# Editing a nanobody against a DUF3297 family protein

The target, a DUF3297 family protein from Rhizobacter sp.: MNEAKQAPDMPDRLSVDPRSPHHDAAVFEHEIGIRLNGKERFDVEEYCISEGWVKVPAGRALDRKGQPLTIKLKGKVEAFYR

The starting nanobody binder, numbered sequentially along its chain: EVQLAESGGGLVEPGGSLRLSCAASGRDIRYLAMGWGRQAPGKQRELVATINPFGATKYVDSVKGRFTISRDNAKNTVYLQMNSLKPEDTAVYYCNAIFYYTPDYYEVSWGQGTQVTVSS

Modelled complex:
């Protein structure tokens, strides 16, 4: 069975939260790397290339829904498949 | 607070395989970098493998090509598949969850550990 699919075009904006309108399960079938200002980060939860930001957690902090609180960091964002 | 419960350790001959499991509770691993570390007798604990929410993995060179970290978000569980085991892999293996404040400052929660012994 050939179940492999070509990776979709890398989205401009992508969230790990499956309830986000910016979540795309097909993209997450692939391993994704994220750089901010040329330096790869392992802690990204959402990015937007055109607006130039990533959202990262604030340590152990949670919001009222029990999801990680995030901090928006501005910069040059690159996203790529591995 | 996250709680991590490892299982799957044991005694195995060189060349054998084991699969470790780490069941997490208290936090949804979908949003966390997760990993495995190990501590051999007389040595400091070392990180072995990590996997982040976007699926990127890292391995220490000594296990690359032999160990595979994976995650099952629906079961809130992380796995370490260990193939081609060597006596040098003998250690207590600990699951971890990584909580970043900055790229250079983070806190780690560790599980209780599971013993892996590779002996002829």
């Amino acid at each position: 069975m050939n179940e492999a699919k070509q990776a979709p075009d890398m989205p401009d904006r992508l969230s790990v939260d499956p309830r986000s309108p910016h979540h795309d399960a097909a993209v997450f079938e692939h391993e994704i790397g994220i750089r901010l200002n040329g330096k790869e980060r392992f802690d990204v939860e959402e990015y937007c290339i055109s607006e130039g930001w990533v959202k990262v957690p604030a340590g152990r902090a949670l919001d009222r829904k029990g999801q990680p609180l995030t901090i928006k960091l501005k910069g040059k964002v690159e996203a790529f498949y591995r | 607070e996250v709680q991590l419960a490892e299982s799957g350790g044991g005694l195995v001959e060189p060349g054998g395989s084991l699969r470790l499991s780490c069941a997490a509770s208290g936090r949804d691993i979908r949003y966390l970098a997760m990993g495995w570390g190990r501590q051999a007798p007389g040595k400091q604990r070392e990180l072995v493998a990590t996997i982040n929410p976007f699926g990127a993995t890292k391995y220490v060179d000594s296990v690359k090509g032999r160990f595979t970290i994976s995650r099952d978000n629906a079961k809130n569980t992380v796995y370490l598949q260990m193939n081609s085991l060597k006596p040098e892999d003998t250690a207590v293996y600990y699951c971890n969850a990584i909580f970043y404040y900055t790229p250079d400052y983070y806190e780690v929660s560790w599980g209780q550990g599971t013993q892996v012994t590779v002996s002829s």

All structures and outcomes here are computed, so experiments might show different effects on binding.

## 1. F99Y/Y100Q

In the binder's CDR3, Phe99 rests against the target's Gly59 and Arg60, while Tyr100 contacts Asp43 and pairs backbones with Gly59. What does F99Y/Y100Q do to predicted binding?

Result: It impairs it severely. The mutant has no reliable pose. Added polarity may disturb the packing, though neither edit is isolated. The starting design remains the parent sequence, the best so far.

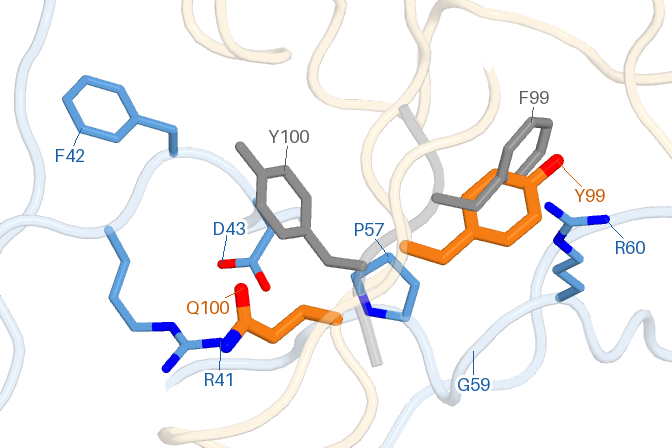
F99Y/Y100Q near target Asp43, Gly59 and Arg60, with old side chains gray, new ones orange and target residues blue. Throughout, dashed lines are the polar contacts of just the one model drawn; the text follows the consensus of the predictions, so the two can differ.

## 2. F99N/Y100D

Say we engineer F99N/Y100D into those same two binder rings. Gain, loss, or no real change in predicted binding?

Result: A large loss, again without a trustworthy pose. Both aromatic surfaces are gone, and the new aspartate might also repel the target's Asp43.

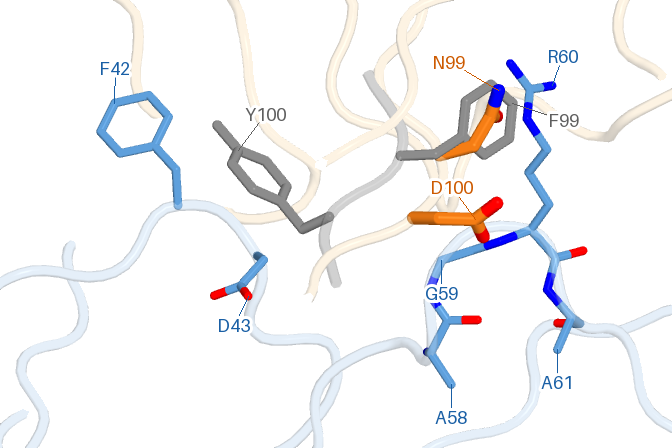
F99N/Y100D laid onto the earlier pose, near target Asp43, Gly59 and Arg60.

## 3. N52L/Y101W

The binder's Asn52, in CDR2, touches the target's Phe42 and hydrogen-bonds to its backbone; Tyr101, in CDR3, lies against the target's Ala58 and Gly59. Does the N52L/Y101W mutant lose predicted affinity?

Result: Yes, affinity is predicted to fall. Leu52 still touches Phe42 but cannot make the hydrogen bond, and Trp101 keeps only Gly59. The binder's Tyr31 also lets go of the target's Asp17. Either replacement may be too bulky.

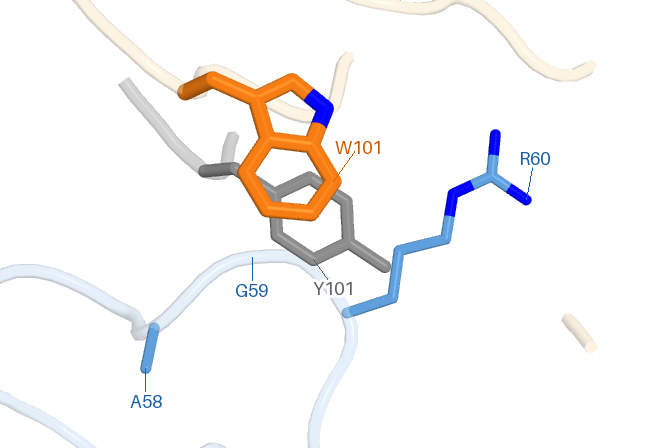
Y101W beside target Ala58, Gly59 and Arg60.

## 4. N52A/V108Y

The binder's Asn52 still sits on the target's Phe42, and Val108, in CDR3, only grazes the target's Arg60. Would you expect N52A/V108Y to improve or spoil binding?

Result: It is predicted to improve it, and becomes the parent sequence. Ala52 keeps the Phe42 contact, so the asparagine's hydrogen bond seems dispensable. Arg60 gains a hydrogen bond from the backbone of Tyr108 and a salt bridge from the binder's Glu1. That may help, but the edits cannot be credited separately.

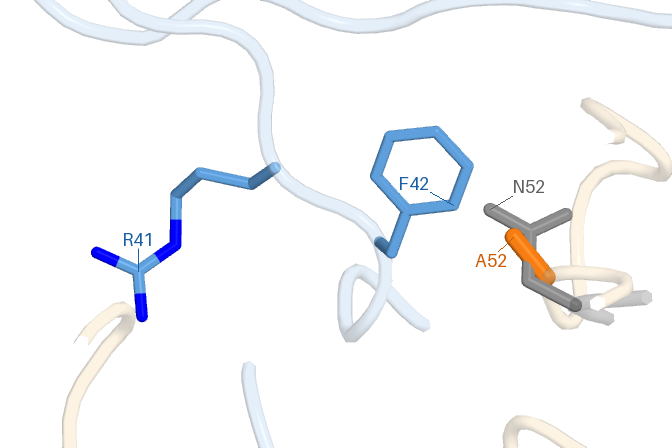
N52A beside target Arg41 and Phe42.

## 5. P53R/E107G

The binder's Pro53, in CDR2, brushes the target's Val16 and Phe42 through Val44; Glu107, in CDR3, forms a salt bridge with the target's Arg60. Does P53R/E107G make the modelled association less stable?

Result: Yes, far less stable, with no dependable pose. Glycine cannot pair with Arg60, and arginine may be hard to accommodate at 53. Either could be responsible.

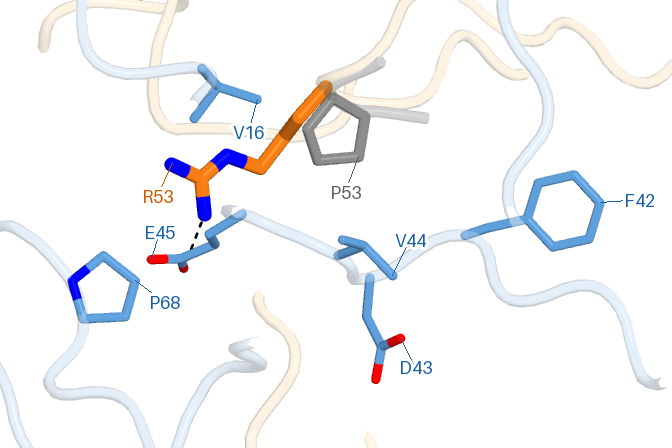
P53R near target Val16 and Phe42 through Glu45.

## 6. Y100F

The binder's Tyr100 now lies on the target's Phe42 and Asp43, its backbone bonded to Gly59. Briefly, what does Y100F do to predicted binding?

Result: Essentially nothing, and the parent sequence stays. Phe100 preserves all these contacts, suggesting that the hydroxyl contributes little.

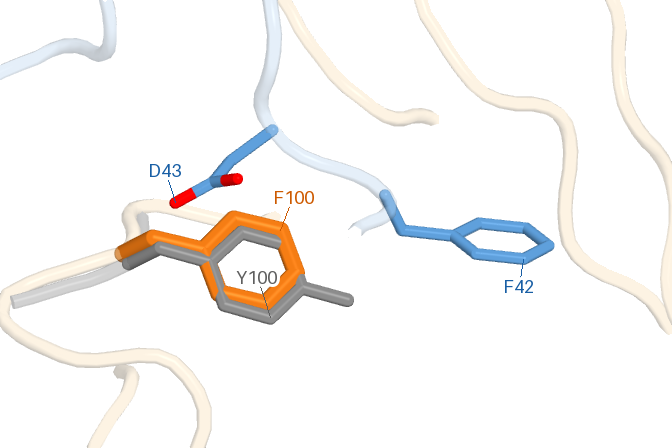
Y100F against target Phe42 and Asp43.

## 7. Y101K/P103W

In the binder's CDR3, Tyr101 contacts the target's Gly59, and Pro103 its Arg41. Say we introduce Y101K/P103W. Gain, loss, or no real change in predicted binding?

Result: A loss. Neither new residue holds a lasting contact, and the binder's Tyr100 leaves the target's Asp43. Lysine lacks a flat face to lay on glycine, and replacing proline may loosen the loop.

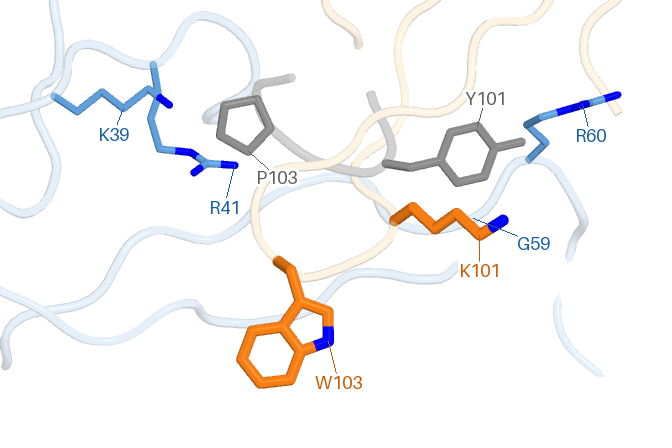
Y101K/P103W near target Lys39, Arg41, Gly59 and Arg60.

## 8. R30T

The binder's Arg30, in CDR1, leans on the target's Val16 and Pro18. Does the R30T mutant lose predicted affinity?

Result: No, it gains predicted affinity and becomes the parent sequence. Thr30 touches only Val16. The binder's Arg27 moves from the target's Arg60 and Leu62 to Pro68, while the binder's Tyr101 regains Ala58 and bonds to the Arg60 backbone. A short, branched side chain may suit valine better than a long, charged one.

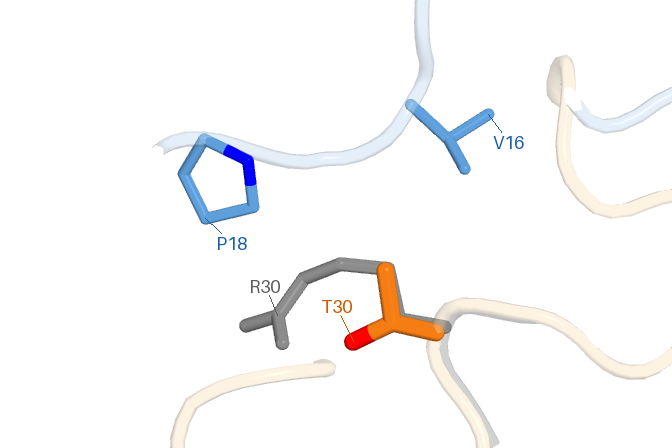
R30T beside target Val16 and Pro18.

## 9. P53M

The binder's Pro53 only skims the target's Val16 and Phe42 through Val44. Do you expect P53M to improve or spoil binding?

Result: It seems to do neither in the prediction, so Pro53 stays. Met53 reaches the target's Asp43, Val44 and Glu45, but the binder's Arg27 and Tyr101 revert to their previous contacts. The gains and losses may cancel.

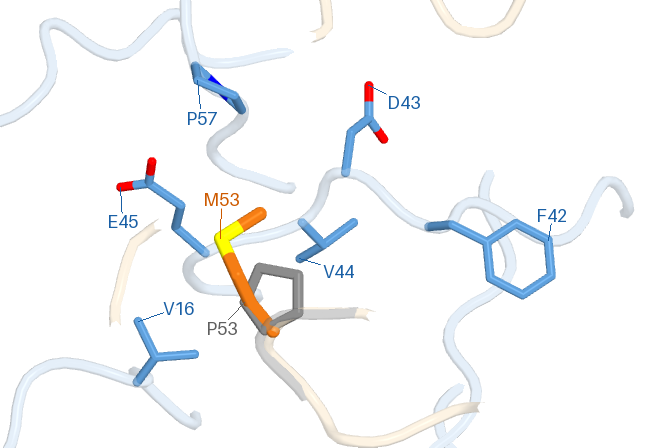
P53M near target Asp43, Val44 and Glu45.

## 10. Y31G/D104G

The binder's Tyr31, in CDR1, contacts the target's Val16, Asp17 and Glu45, hydrogen-bonding to Asp17. Asp104, in CDR3, forms a salt bridge with the target's Lys39. Does Y31G/D104G make the modelled association less stable?

Result: Yes, much less stable. Gly31 hardly reaches the target, and Gly104 has no persistent contact. Losing a packing ring and a charge pair together probably explains it, and glycines may also make both loops floppier.

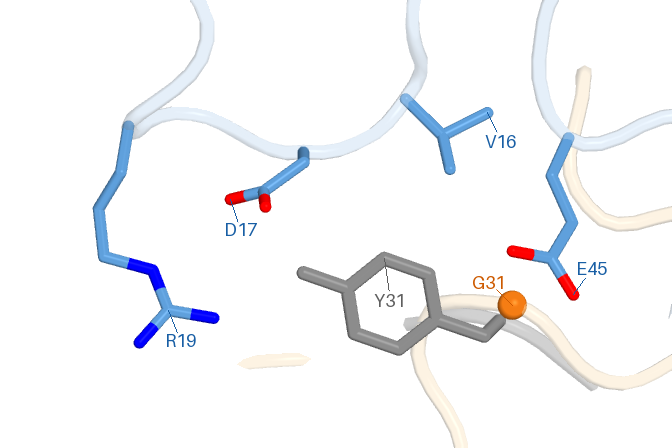
Y31G near target Val16, Asp17 and Glu45.

## 11. T57S/S109F

The binder's Thr57, in CDR2, packs against and hydrogen-bonds to the target's Glu31, and its backbone bonds to Arg82. Ser109, in CDR3, hydrogen-bonds to the target's Arg60. What does T57S/S109F do to predicted binding?

Result: It impairs it greatly. Ser57 still bonds to Glu31 but loses the packing and the Arg82 bond. Phe109 scarcely meets Arg60, and the binder's Tyr108 loses its bond there too. Disrupting the network around Arg60 is a plausible cause, though not an isolated one.

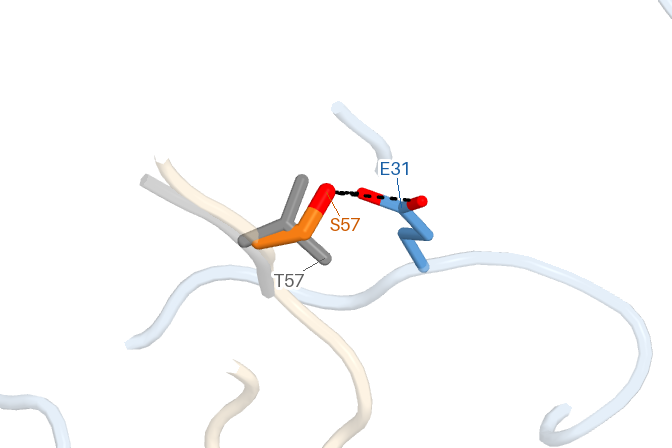
T57S beside target Glu31.

## 12. R27I

The binder's Arg27, in CDR1, rests on the target's Pro68. Say we make R27I. Gain, loss, or no real change in predicted binding?

Result: A loss. Ile27 contacts the target's Leu62 instead, and CDR1 picks up the target's Gly66 through Pro68. Meanwhile the binder's Tyr100 loses Phe42, and Tyr101 loses Ala58 and its Arg60 bond. CDR1 may be settling in at CDR3's expense.

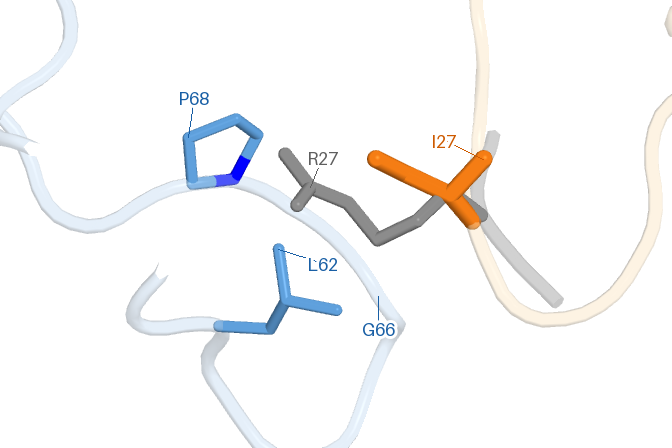
R27I near target Leu62, Gly66 and Pro68.

## 13. G55R/Y101H

The binder's Gly55, in CDR2, makes only glancing contact with the target's Glu31 and Ile32. Tyr101 covers the target's Ala58 and Gly59 and bonds to the Arg60 backbone. Does the G55R/Y101H mutant lose predicted affinity?

Result: No, predicted affinity is about preserved, and the parent sequence stays. Arg55 lies against Glu31, while His101 retains only Gly59. A gain at one position could be masking a loss at the other.

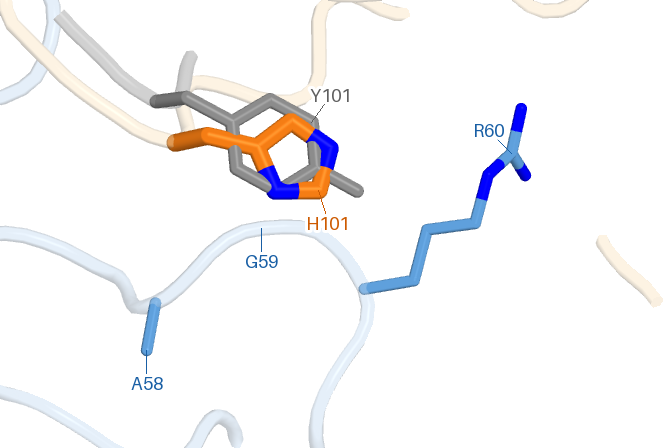
Y101H beside target Ala58, Gly59 and Arg60.

## 14. A52L/Y100L

The binder's Ala52 and Tyr100 both touch the target's Phe42, and Tyr100 also engages Asp43 and Gly59. Would you expect A52L/Y100L to improve or spoil binding?

Result: It is predicted to spoil it badly, leaving no reliable pose. Leucine may crowd position 52, as mutant 3 also allows, or be a poor substitute for the flat ring at 100.

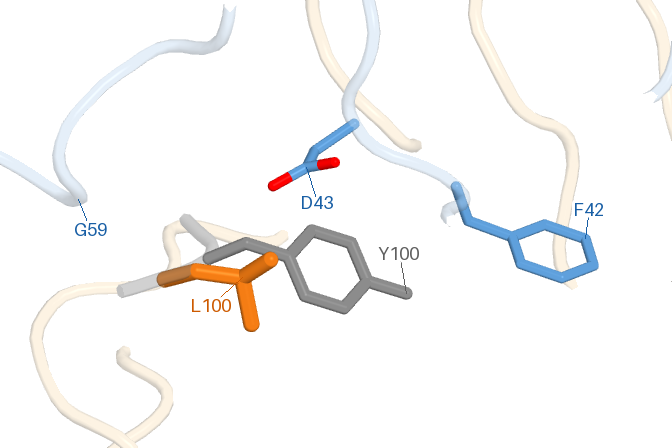
Y100L laid onto the earlier pose, near target Phe42, Asp43 and Gly59.

## 15. F99H/Y100M

The binder's Phe99 and Tyr100 together span the target's Phe42, Asp43, Gly59 and Arg60. Does F99H/Y100M make the modelled association less stable?

Result: Yes, far less stable, and the pose is uncertain. Histidine is more polar than phenylalanine, and methionine has no ring. Every mutant lacking a ring at 100 has fared very poorly, though each carries a second edit.

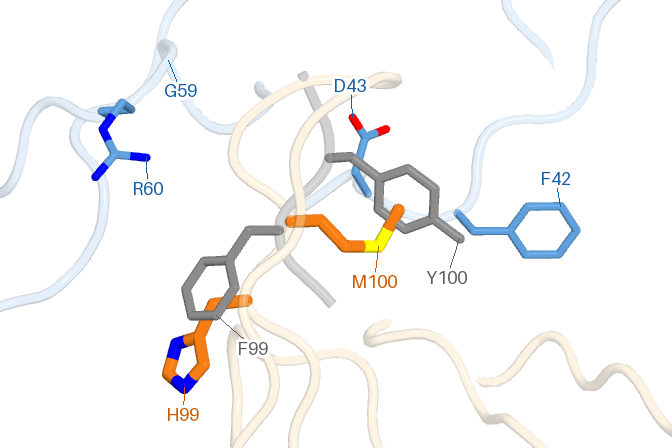
F99H/Y100M near target Phe42, Asp43, Gly59 and Arg60.

## 16. G55Y/E107D

The binder's Gly55 just brushes the target's Glu31 and Ile32, and Glu107 pairs with the target's Arg60. Briefly, what does G55Y/E107D do to predicted binding?

Result: It improves it, giving a new parent sequence. Tyr55 lies against the target's Phe28 and Glu31, and the shorter Asp107 keeps the salt bridge. The added aromatic packing may outweigh contacts lost by the binder's Tyr31 and Tyr101, although neither edit is tested alone.

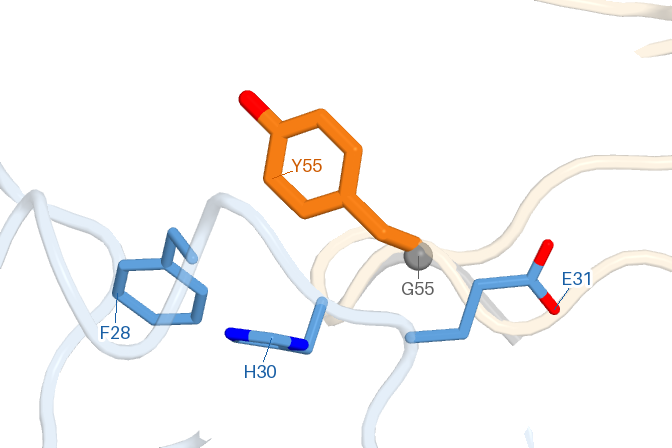
G55Y near target Phe28, His30 and Glu31.

## 17. F54Y

The binder's Phe54, in CDR2, nestles among the target's Leu14, Val16, Phe28, Ile32, Ile34 and Val44 through Tyr47, pairing backbones with Ile32. Say we engineer in F54Y. Gain, loss, or no real change in predicted binding?

Result: A large loss. Tyr54 shifts toward the target's Phe42 and hydrogen-bonds to the Arg41 backbone, giving up Leu14, Val16, Glu45 through Tyr47 and the Ile32 backbone bond. This largely hydrophobic pocket apparently cannot house a hydroxyl in the original arrangement.

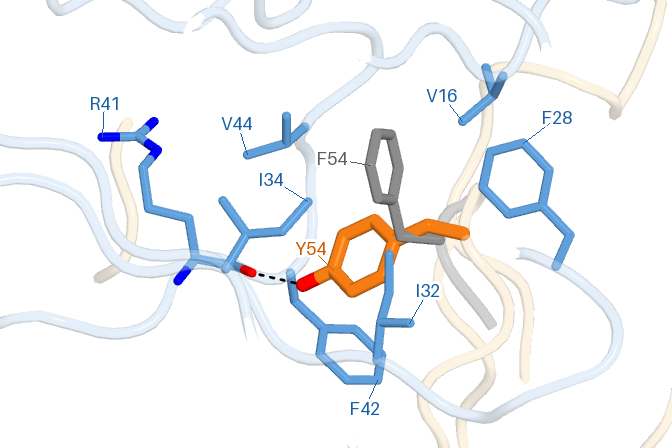
F54Y among target Val16, Phe28, Ile32, Ile34, Arg41, Phe42 and Val44.

## What this target wants

The best design carries R30T/N52A/G55Y/E107D/V108Y and is predicted to bind far better than the start, with a confidently modelled interface: EVQLAESGGGLVEPGGSLRLSCAASGRDITYLAMGWGRQAPGKQRELVATIAPFYATKYVDSVKGRFTISRDNAKNTVYLQMNSLKPEDTAVYYCNAIFYYTPDYYDYSWGQGTQVTVSS

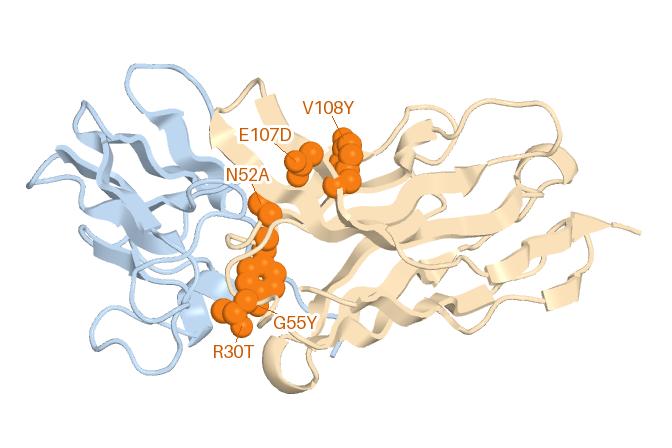
The final complex, with the target pale blue, the binder pale orange and side chains that differ from the start as orange spheres.

The predictions favor phenylalanine at binder position 54, filling the target's hydrophobic pocket, with Tyr55 alongside on the target's Phe28. They favor aromatic binder residues at 99 through 101, along the target's Phe42, Asp43, Gly59 and Arg60; tyrosine and phenylalanine both serve at 100.

The target's Arg60 is best met by an acid at binder position 107 and hydrogen bonds from 108 and 109, and its Lys39 by the binder's Asp104. Small side chains are favored at binder positions 30 and 52, along with keeping Arg27, Tyr31 and Thr57.

The predictions most directly disfavor a hydroxyl on the binder's Phe54 and isoleucine at 27. On the weaker evidence of paired edits, they also argue against removing the CDR3 rings or acids, glycine at 31, and bulk at 52, 103 or 109.